# Fitting an antibody to a helical face of MmcQ

The bacterial protein MmcQ presents a mixed surface, with leucines and a methionine exposed on helices among charged side chains. A binder must cover the nonpolar groups while leaving the charges with water or a suitable partner. Here the binder is an antibody Fv.

Target: MNREQFIQYISDEYGVDEEYLFAKHPLFCVFRHSNNRKWFAVVMDVPKNKLGLEGADALDVVNLKCDPILIGSLRKEPGVFPAYHMSKANWVSVALDGSVPDEQIKLLLDMSYDATAPKIKRKAKQS

Starting Fv: VH: QVQLVQSGAEVKKPGASVKVSCKAFGYTDRRGSFHWVRQAPGQGLEWVGWIMGAFPITNYAQKFQGRVTMTRDTSISTAYMELSRLRSDDTAVYYCARDDPRLRALAIWGQGTMVTVSS VL: DIQMTQSPSSVSASVGDRVTIACRASESISNYLNWYQQRPGKAPQLLIYAASRLQSGVPSRFSGSGSGTDFTLTINSLQPEDFATYYCQQFSYFSSTFGGGTKLEIK

Predicted starting complex, target first:
Amino acid sequence: MNREQFIQYISDEYGVDEEYLFAKHPLFCVFRHSNNRKWFAVVMDVPKNKLGLEGADALDVVNLKCDPILIGSLRKEPGVFPAYHMSKANWVSVALDGSVPDEQIKLLLDMSYDATAPKIKRKAKQS
Amino acid sequence: QVQLVQSGAEVKKPGASVKVSCKAFGYTDRRGSFHWVRQAPGQGLEWVGWIMGAFPITNYAQKFQGRVTMTRDTSISTAYMELSRLRSDDTAVYYCARDDPRLRALAIWGQGTMVTVSS
Amino acid sequence: DIQMTQSPSSVSASVGDRVTIACRASESISNYLNWYQQRPGKAPQLLIYAASRLQSGVPSRFSGSGSGTDFTLTINSLQPEDFATYYCQQFSYFSSTFGGGTKLEIK
């Protein structure tokens, strides 16, 4: 799954469109809940060396919120990194270059969406 | 619709191991995790552990640490639970169940597998 | 591990009665609490998730409430098929714990 496919997937499955909030970073976009306005996904183009990889070429990633207990295990998985720009204790960065299986990205996205949702009622996703 | 079908009943001696399988049929979102829950005769439900959906990541209840191993084979949509060094108080029905990450709940259950540990 | 205390352990009631079952967590679990029904000889079935949301196909006579540590399952106007054992469950992506169960018996 690449950046464009990921953005389309969230729009199709969650009914949430990307917001471009950073004038100096035109490719950074956020996805937030409509009711509490919390961010549940942040897409960025990040230089590879900022992720512990070789080179300065940009890699598209998405930051997703995760339970702190799982983060250590998740960061050992291919294409999952310590979060760029956000709390490394609560977030991971996931590659959007096609190297990470779609089902892994979708699972982490569902977990992030739920972890940031309002505690009383969640907006139900159409089954 | 999704259906979970478990392997058949097992009779084991103390000290042996047992491996129970759980195969998913029908529409299957590969994101769902497999959970294992047991119930001794006349007793309540006891969570044993889970294997995370699309990842080879597991977590086990403290009581089972060091005796249980959960694995999966995604090519055949099957999860496994292996319990070693069996004792008579491991006699129970072992259920597999599938979560939905968005519900944080066990929406789909297998039929259960009776494991009897006796001399 | 989080402890889940369920009460009462059993209750006798008649068809048409209103029954309330309580579940208490040893620490705050927000609304990450589920309720299951188990009929004799059958696998458990999900009734309520996120403390108060009914699973698809569950009759509206079932309701859940609570948050934090104290949760309640209520069954209004009991039907013959409601005589079963009920379990609460705290759920997270990293662990889970069930309550001890409440057996609902016909009077």

All structures and outcomes come from computational predictions of the interface, not from measurement. Each mutant is compared with the working design, the best so far. Antibody residues are marked heavy or light and numbered sequentially along each chain; all others belong to MmcQ.

## Heavy p.Met52Val + p.Pro56Arg + p.Ile57Asn + light p.Tyr93Lys

Heavy Met52 lies against Leu74, Leu107 and Met111, heavy Pro56 against Glu77, heavy Ile57 against Ser73 and Leu74, and light Tyr93 against Met111. With all four replaced, predicted affinity falls steeply, and no reliable binding arrangement emerges. Lost nonpolar cover is a plausible cause, though no single mutation can be blamed.

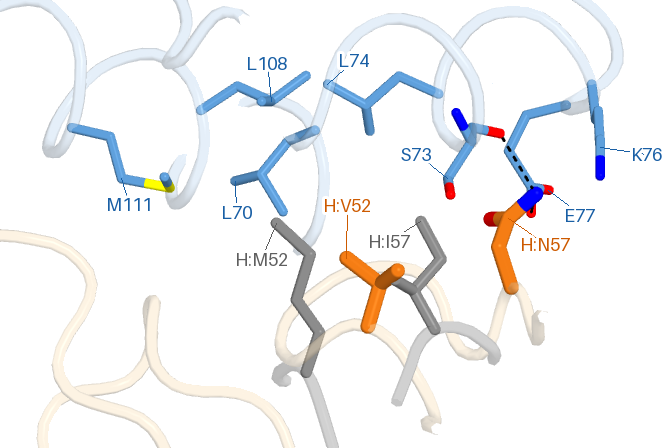
Heavy p.Ile57Asn + p.Met52Val, old side chains gray and new orange, with target residues including Ser73, Leu74 and Met111 in blue. Each close-up shows one of several predicted models, with close polar atoms joined by dashes; the text follows the consensus of the predictions, so the two can differ.

## Light p.Asn31Tyr

Light Asn31 grazes Ile120. Tyrosine leaves computed binding about level and is not kept. The ring only brushes Pro118, Lys119 and Ile120, probably burying little surface.

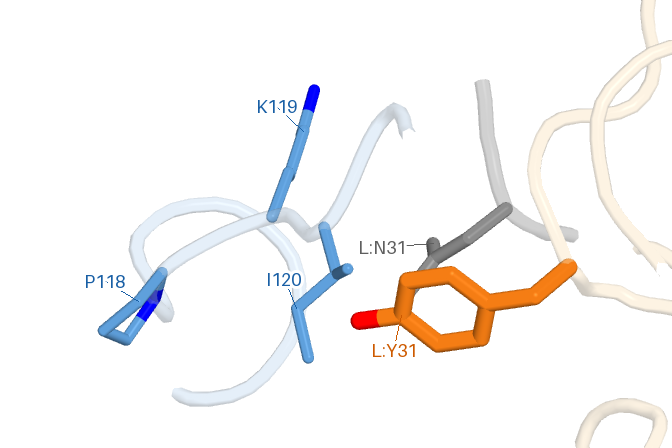
Light p.Asn31Tyr beside target Pro118, Lys119 and Ile120.

## Light p.Ser30Asp

Light Ser30 has no lasting target contact. With aspartate, the modelled interaction gets stronger, and this mutant becomes the working design. A new salt bridge to Lys119 likely explains the gain.

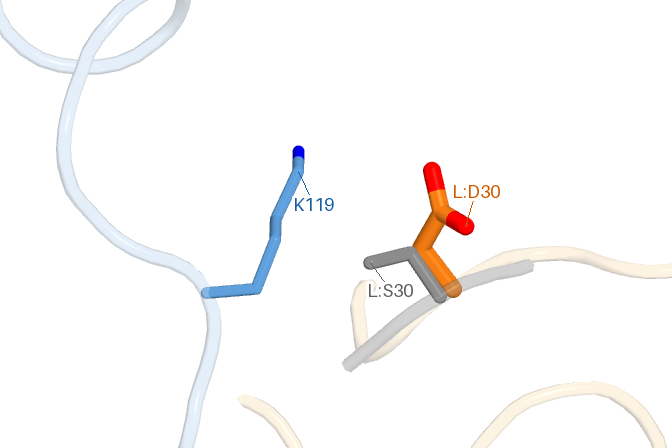
Light p.Ser30Asp beside target Lys119.

## Light p.Tyr93Trp + p.Phe94Ile

Light Tyr93 rests on Met111, and light Phe94 on Ile69. Predicted affinity rises, and both mutations are kept. Light Trp93 spans Leu107, Asp110 and Met111 and hydrogen-bonds to Asp114, while light Ile94 meets Asp67 and Leu70. The antibody shifts, bringing heavy Ala54 onto Leu107 and breaking the Lys119 salt bridge. Indole's broad face and NH group may suit this border between nonpolar and acidic surface, but the mutations' contributions cannot be separated.

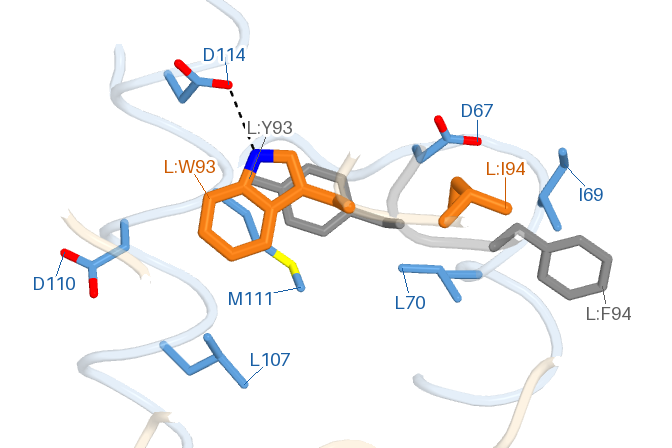
Light p.Tyr93Trp + p.Phe94Ile with target Asp67, Leu70, Leu107, Met111 and Asp114.

## Heavy p.Ile57Pro + p.Pro101Ala + p.Arg104Leu + light p.Ile94Val

Heavy Ile57 contacts Ser73 and Leu74, heavy Pro101 skims Leu107 and Asp110, heavy Arg104 pairs with Asp114, and light Ile94 contacts Asp67 and Leu70. Computed binding goes down sharply, and the antibody cannot be placed with confidence. Leucine cannot form the salt bridge, and proline may distort its loop; either could contribute.

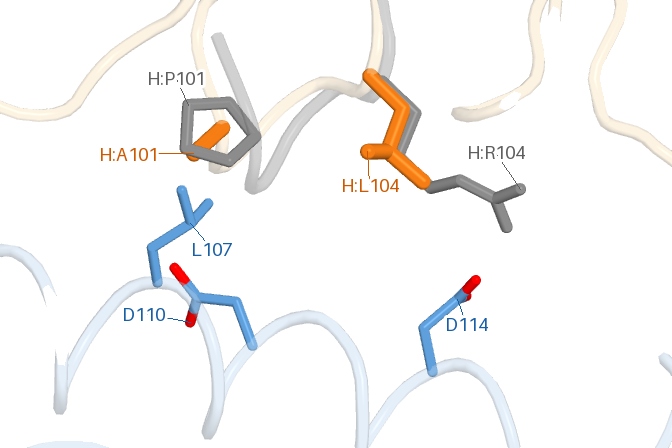
Heavy p.Arg104Leu + p.Pro101Ala, overlaid on the earlier pose, with target Leu107, Asp110 and Asp114.

## Heavy p.Arg31Phe

Heavy Arg31 hydrogen-bonds to Tyr9, forms a salt bridge with Asp110 and lies along Glu103, Lys106 and Leu107. Phenylalanine makes the modelled interaction weaker. The ring retains only Glu103, and in the shifted complex heavy Arg30 leaves that residue, although light Asp30 regains its Lys119 bridge. Arginine's reach and polar tip appear to matter here.

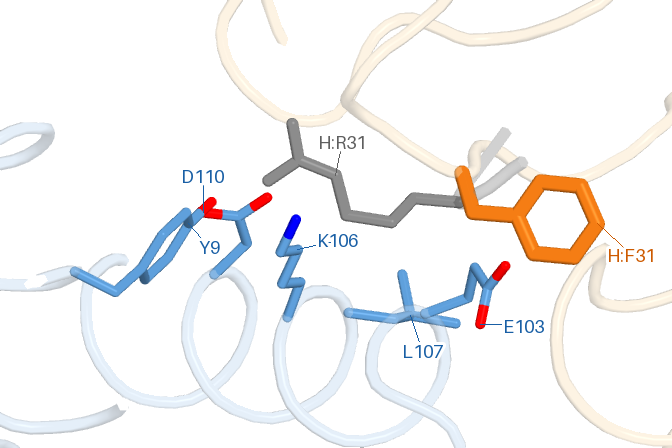
Heavy p.Arg31Phe with target Tyr9, Glu103, Lys106, Leu107 and Asp110.

## Heavy p.Phe55Ile

Heavy Phe55 sits among Leu74, Glu77, Gln104, Leu107 and Leu108. With isoleucine, predicted affinity falls a long way. The neighbours are unchanged, so contacts alone do not explain it; perhaps a smaller, branched side chain fills the space less well.

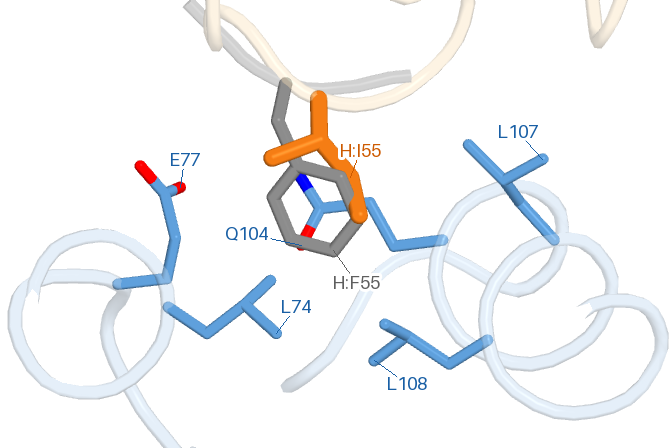
Heavy p.Phe55Ile among target Leu74, Glu77, Gln104, Leu107 and Leu108.

## Heavy p.Ala54Val + light p.Asn31Tyr

Heavy Ala54 touches Glu103, Gln104 and Leu107, with a backbone hydrogen bond to Gln104; light Asn31 now rests on Ile120. Computed binding goes up, and both mutations join the working design. Heavy Val54 keeps alanine's contacts, light Tyr31 has no steady partner, and heavy Met52 leaves Leu107. Snugger packing by valine is the likelier cause, since the tyrosine alone made little difference in an earlier background.

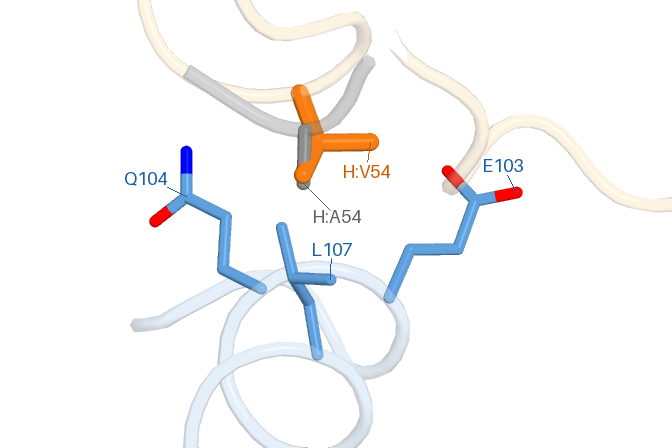
Heavy p.Ala54Val with target Glu103, Gln104 and Leu107.

## Heavy p.Ser33Tyr

Heavy Ser33 makes no persistent target contact. The modelled interaction gets much weaker with tyrosine. The antibody docks differently, the ring just reaching Leu70, which suggests that the added bulk fits poorly in these surroundings.

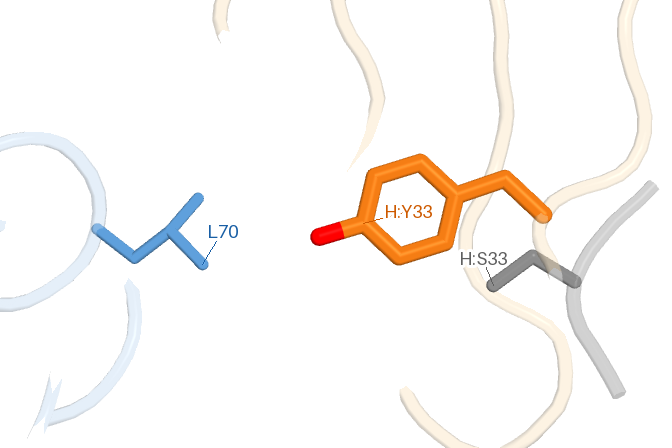
Heavy p.Ser33Tyr near target Leu70.

## Heavy p.Phe55Met

Methionine replaces heavy Phe55, whose ring touches Leu74, Glu77, Gln104, Leu107 and Leu108. Computed binding goes far down. Only Leu107 drops out of contact, but together with the isoleucine result this suggests that the ring's size and flatness matter beyond hydrophobicity.

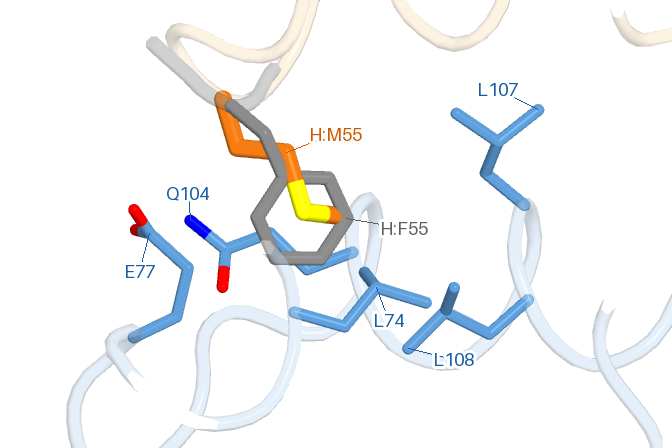
Heavy p.Phe55Met among target Leu74, Glu77, Gln104, Leu107 and Leu108.

## Heavy p.Val54Trp + p.Pro56His

Heavy Val54 contacts Glu103, Gln104 and Leu107, and heavy Pro56 contacts Glu77. Predicted affinity falls sharply. Tryptophan keeps the backbone bond but lies against target Pro101 and Gln104, while histidine hardly reaches Glu77. Glu103 pairs with heavy Arg31 but also nears the like charge of heavy Asp29. Heavy Phe55 loses Leu107 and Leu108, so bulkier neighbours may be prying it loose.

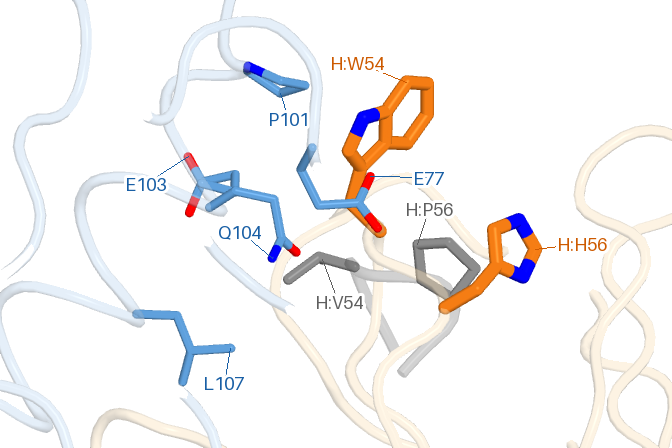
Heavy p.Val54Trp + p.Pro56His with target Glu77, Pro101, Glu103, Gln104 and Leu107.

## Heavy p.Arg30Asn + light p.Asp30Gln

Heavy Arg30 forms a salt bridge with Glu103; light Asp30 leans on Lys119 and Ile120. The modelled interaction is essentially unchanged, and the working design stands. Asparagine makes a backbone hydrogen bond to Glu103, and glutamine still touches Lys119, so these charges seem replaceable here.

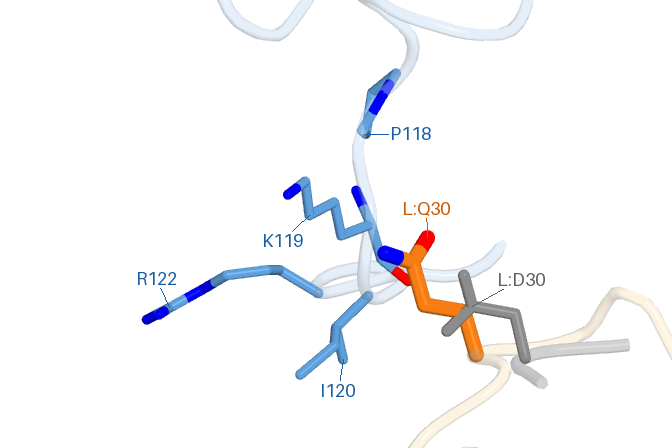
Light p.Asp30Gln with target Pro118, Lys119, Ile120 and Arg122.

## Heavy p.Val54Tyr + p.Ile57Leu + light p.Ser28Leu + p.Asp30Glu

Heavy Val54 meets Glu103, Gln104 and Leu107, heavy Ile57 meets Ser73 and Leu74, and light Asp30 meets Lys119 and Ile120; light Ser28 has no regular partner. Computed binding goes down steeply. Tyrosine keeps the backbone bond but packs only against Glu103. Heavy Leu57 retains both neighbours, light Leu28 stays unengaged, and light Glu30 bridges to Lys119. Despite contacts gained elsewhere, an oversized ring at heavy position 54 is again a suspect, though it is not tested alone.

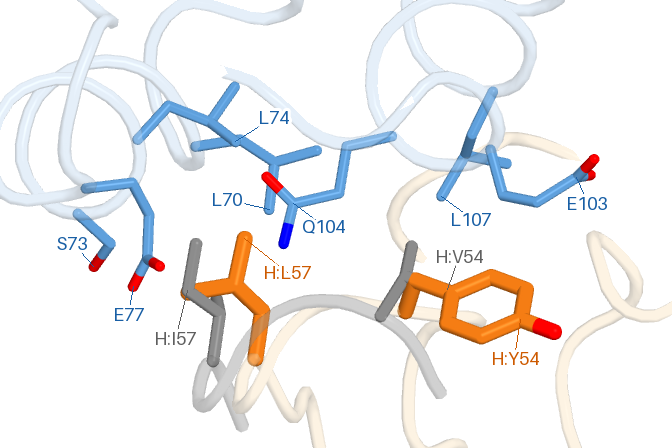
Heavy p.Val54Tyr + p.Ile57Leu with target Ser73, Leu74, Glu103, Gln104 and Leu107.

## Light p.Tyr31Val

Light Tyr31 lacks a stable target contact. Predicted affinity holds about steady with valine, which is not kept. It merely skims Ile120, consistent with a tolerant edge position.

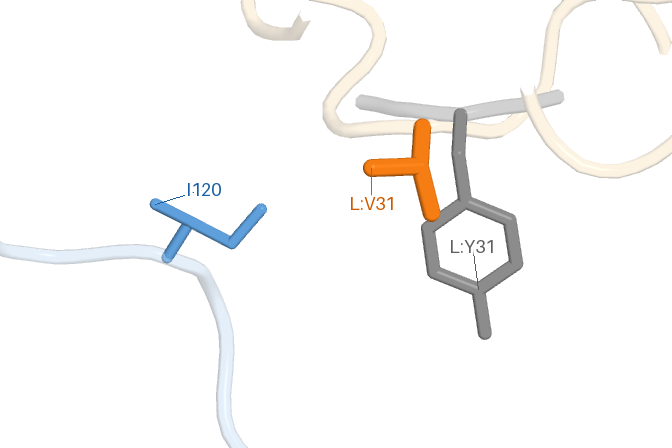
Light p.Tyr31Val beside target Ile120.

## Heavy p.Arg30Glu + p.Ser33Tyr + p.Phe34Trp + light p.Ser92Thr

Heavy Arg30 pairs with Glu103, whereas heavy Ser33, heavy Phe34 and light Ser92 have no consistent target contacts. The modelled interaction gets stronger, and all four mutations are kept. Heavy Tyr33 now covers Leu107 and Met111. Heavy Glu30 scarcely meets Glu103, which pairs instead with heavy Arg31, close to the like-charged heavy Asp29. Heavy Trp34 and light Thr92 remain unengaged. Since the tyrosine alone was strongly unfavorable, its companions probably help accommodate it.

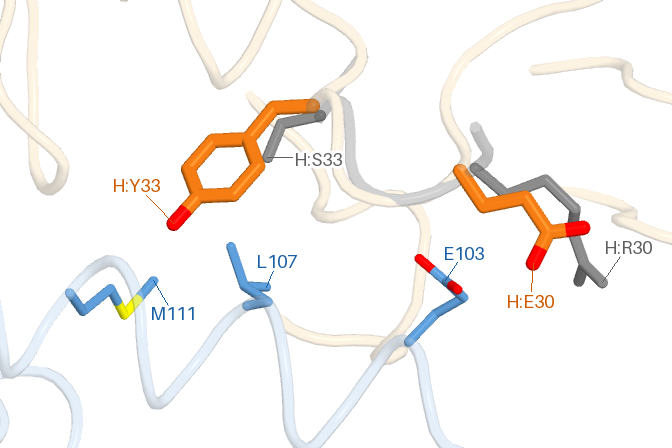
Heavy p.Ser33Tyr + p.Arg30Glu with target Glu103, Leu107 and Met111.

## Heavy p.Gly32Ser + p.Tyr33Ser + p.Asp100Asn + light p.Ile94Phe

Heavy Tyr33 covers Leu107 and Met111, and light Ile94 touches Asp67 and Leu70; heavy Gly32 and heavy Asp100 have no steady target partners. Predicted affinity falls. Phenylalanine keeps isoleucine's neighbours, but none of the new heavy residues engages MmcQ. Heavy Met52 loses its packing against Leu70, as does light Trp93 against Asp114, and heavy Glu30 approaches the like-charged Glu103. Removing the tyrosine plausibly explains part of the loss.

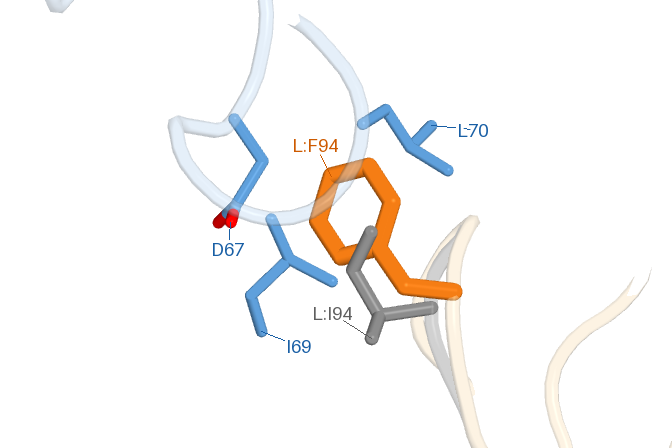
Light p.Ile94Phe with target Asp67, Ile69 and Leu70.

## What the site asks of a binder

The best design carries heavy p.Arg30Glu + p.Ser33Tyr + p.Phe34Trp + p.Ala54Val and light p.Ser30Asp + p.Asn31Tyr + p.Ser92Thr + p.Tyr93Trp + p.Phe94Ile. Its interface is confidently modelled, and its predicted affinity is far above that of the start.

Final Fv: VH: QVQLVQSGAEVKKPGASVKVSCKAFGYTDERGYWHWVRQAPGQGLEWVGWIMGVFPITNYAQKFQGRVTMTRDTSISTAYMELSRLRSDDTAVYYCARDDPRLRALAIWGQGTMVTVSS VL: DIQMTQSPSSVSASVGDRVTIACRASESIDYYLNWYQQRPGKAPQLLIYAASRLQSGVPSRFSGSGSGTDFTLTINSLQPEDFATYYCQQFTWISSTFGGGTKLEIK

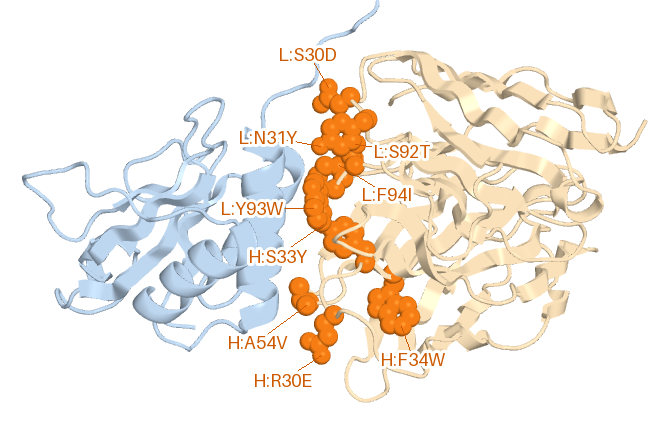
The final complex, target pale blue and antibody pale orange, with side chains that differ from the start as orange spheres.

The predictions favor closely fitted cover over Leu74, Leu107, Leu108 and Met111: phenylalanine at heavy 55, compact valine at heavy 54, tryptophan at light 93 and, only with its accompanying mutations, tyrosine at heavy 33. Nonpolar side chains at heavy 52, 56 and 57 and light 94 extend the cover from Leu70 to Glu77. For the acidic border, they favor arginines at heavy 31 and 104, facing Glu103, Asp110 and Asp114. Heavy 30 and light 30 and 31 appear more tolerant.

They disfavor isoleucine or methionine at heavy 55 and phenylalanine at heavy 31. Combined mutants also argue, less directly, against large rings at heavy 54 and against replacing several nonpolar contacts with polar ones.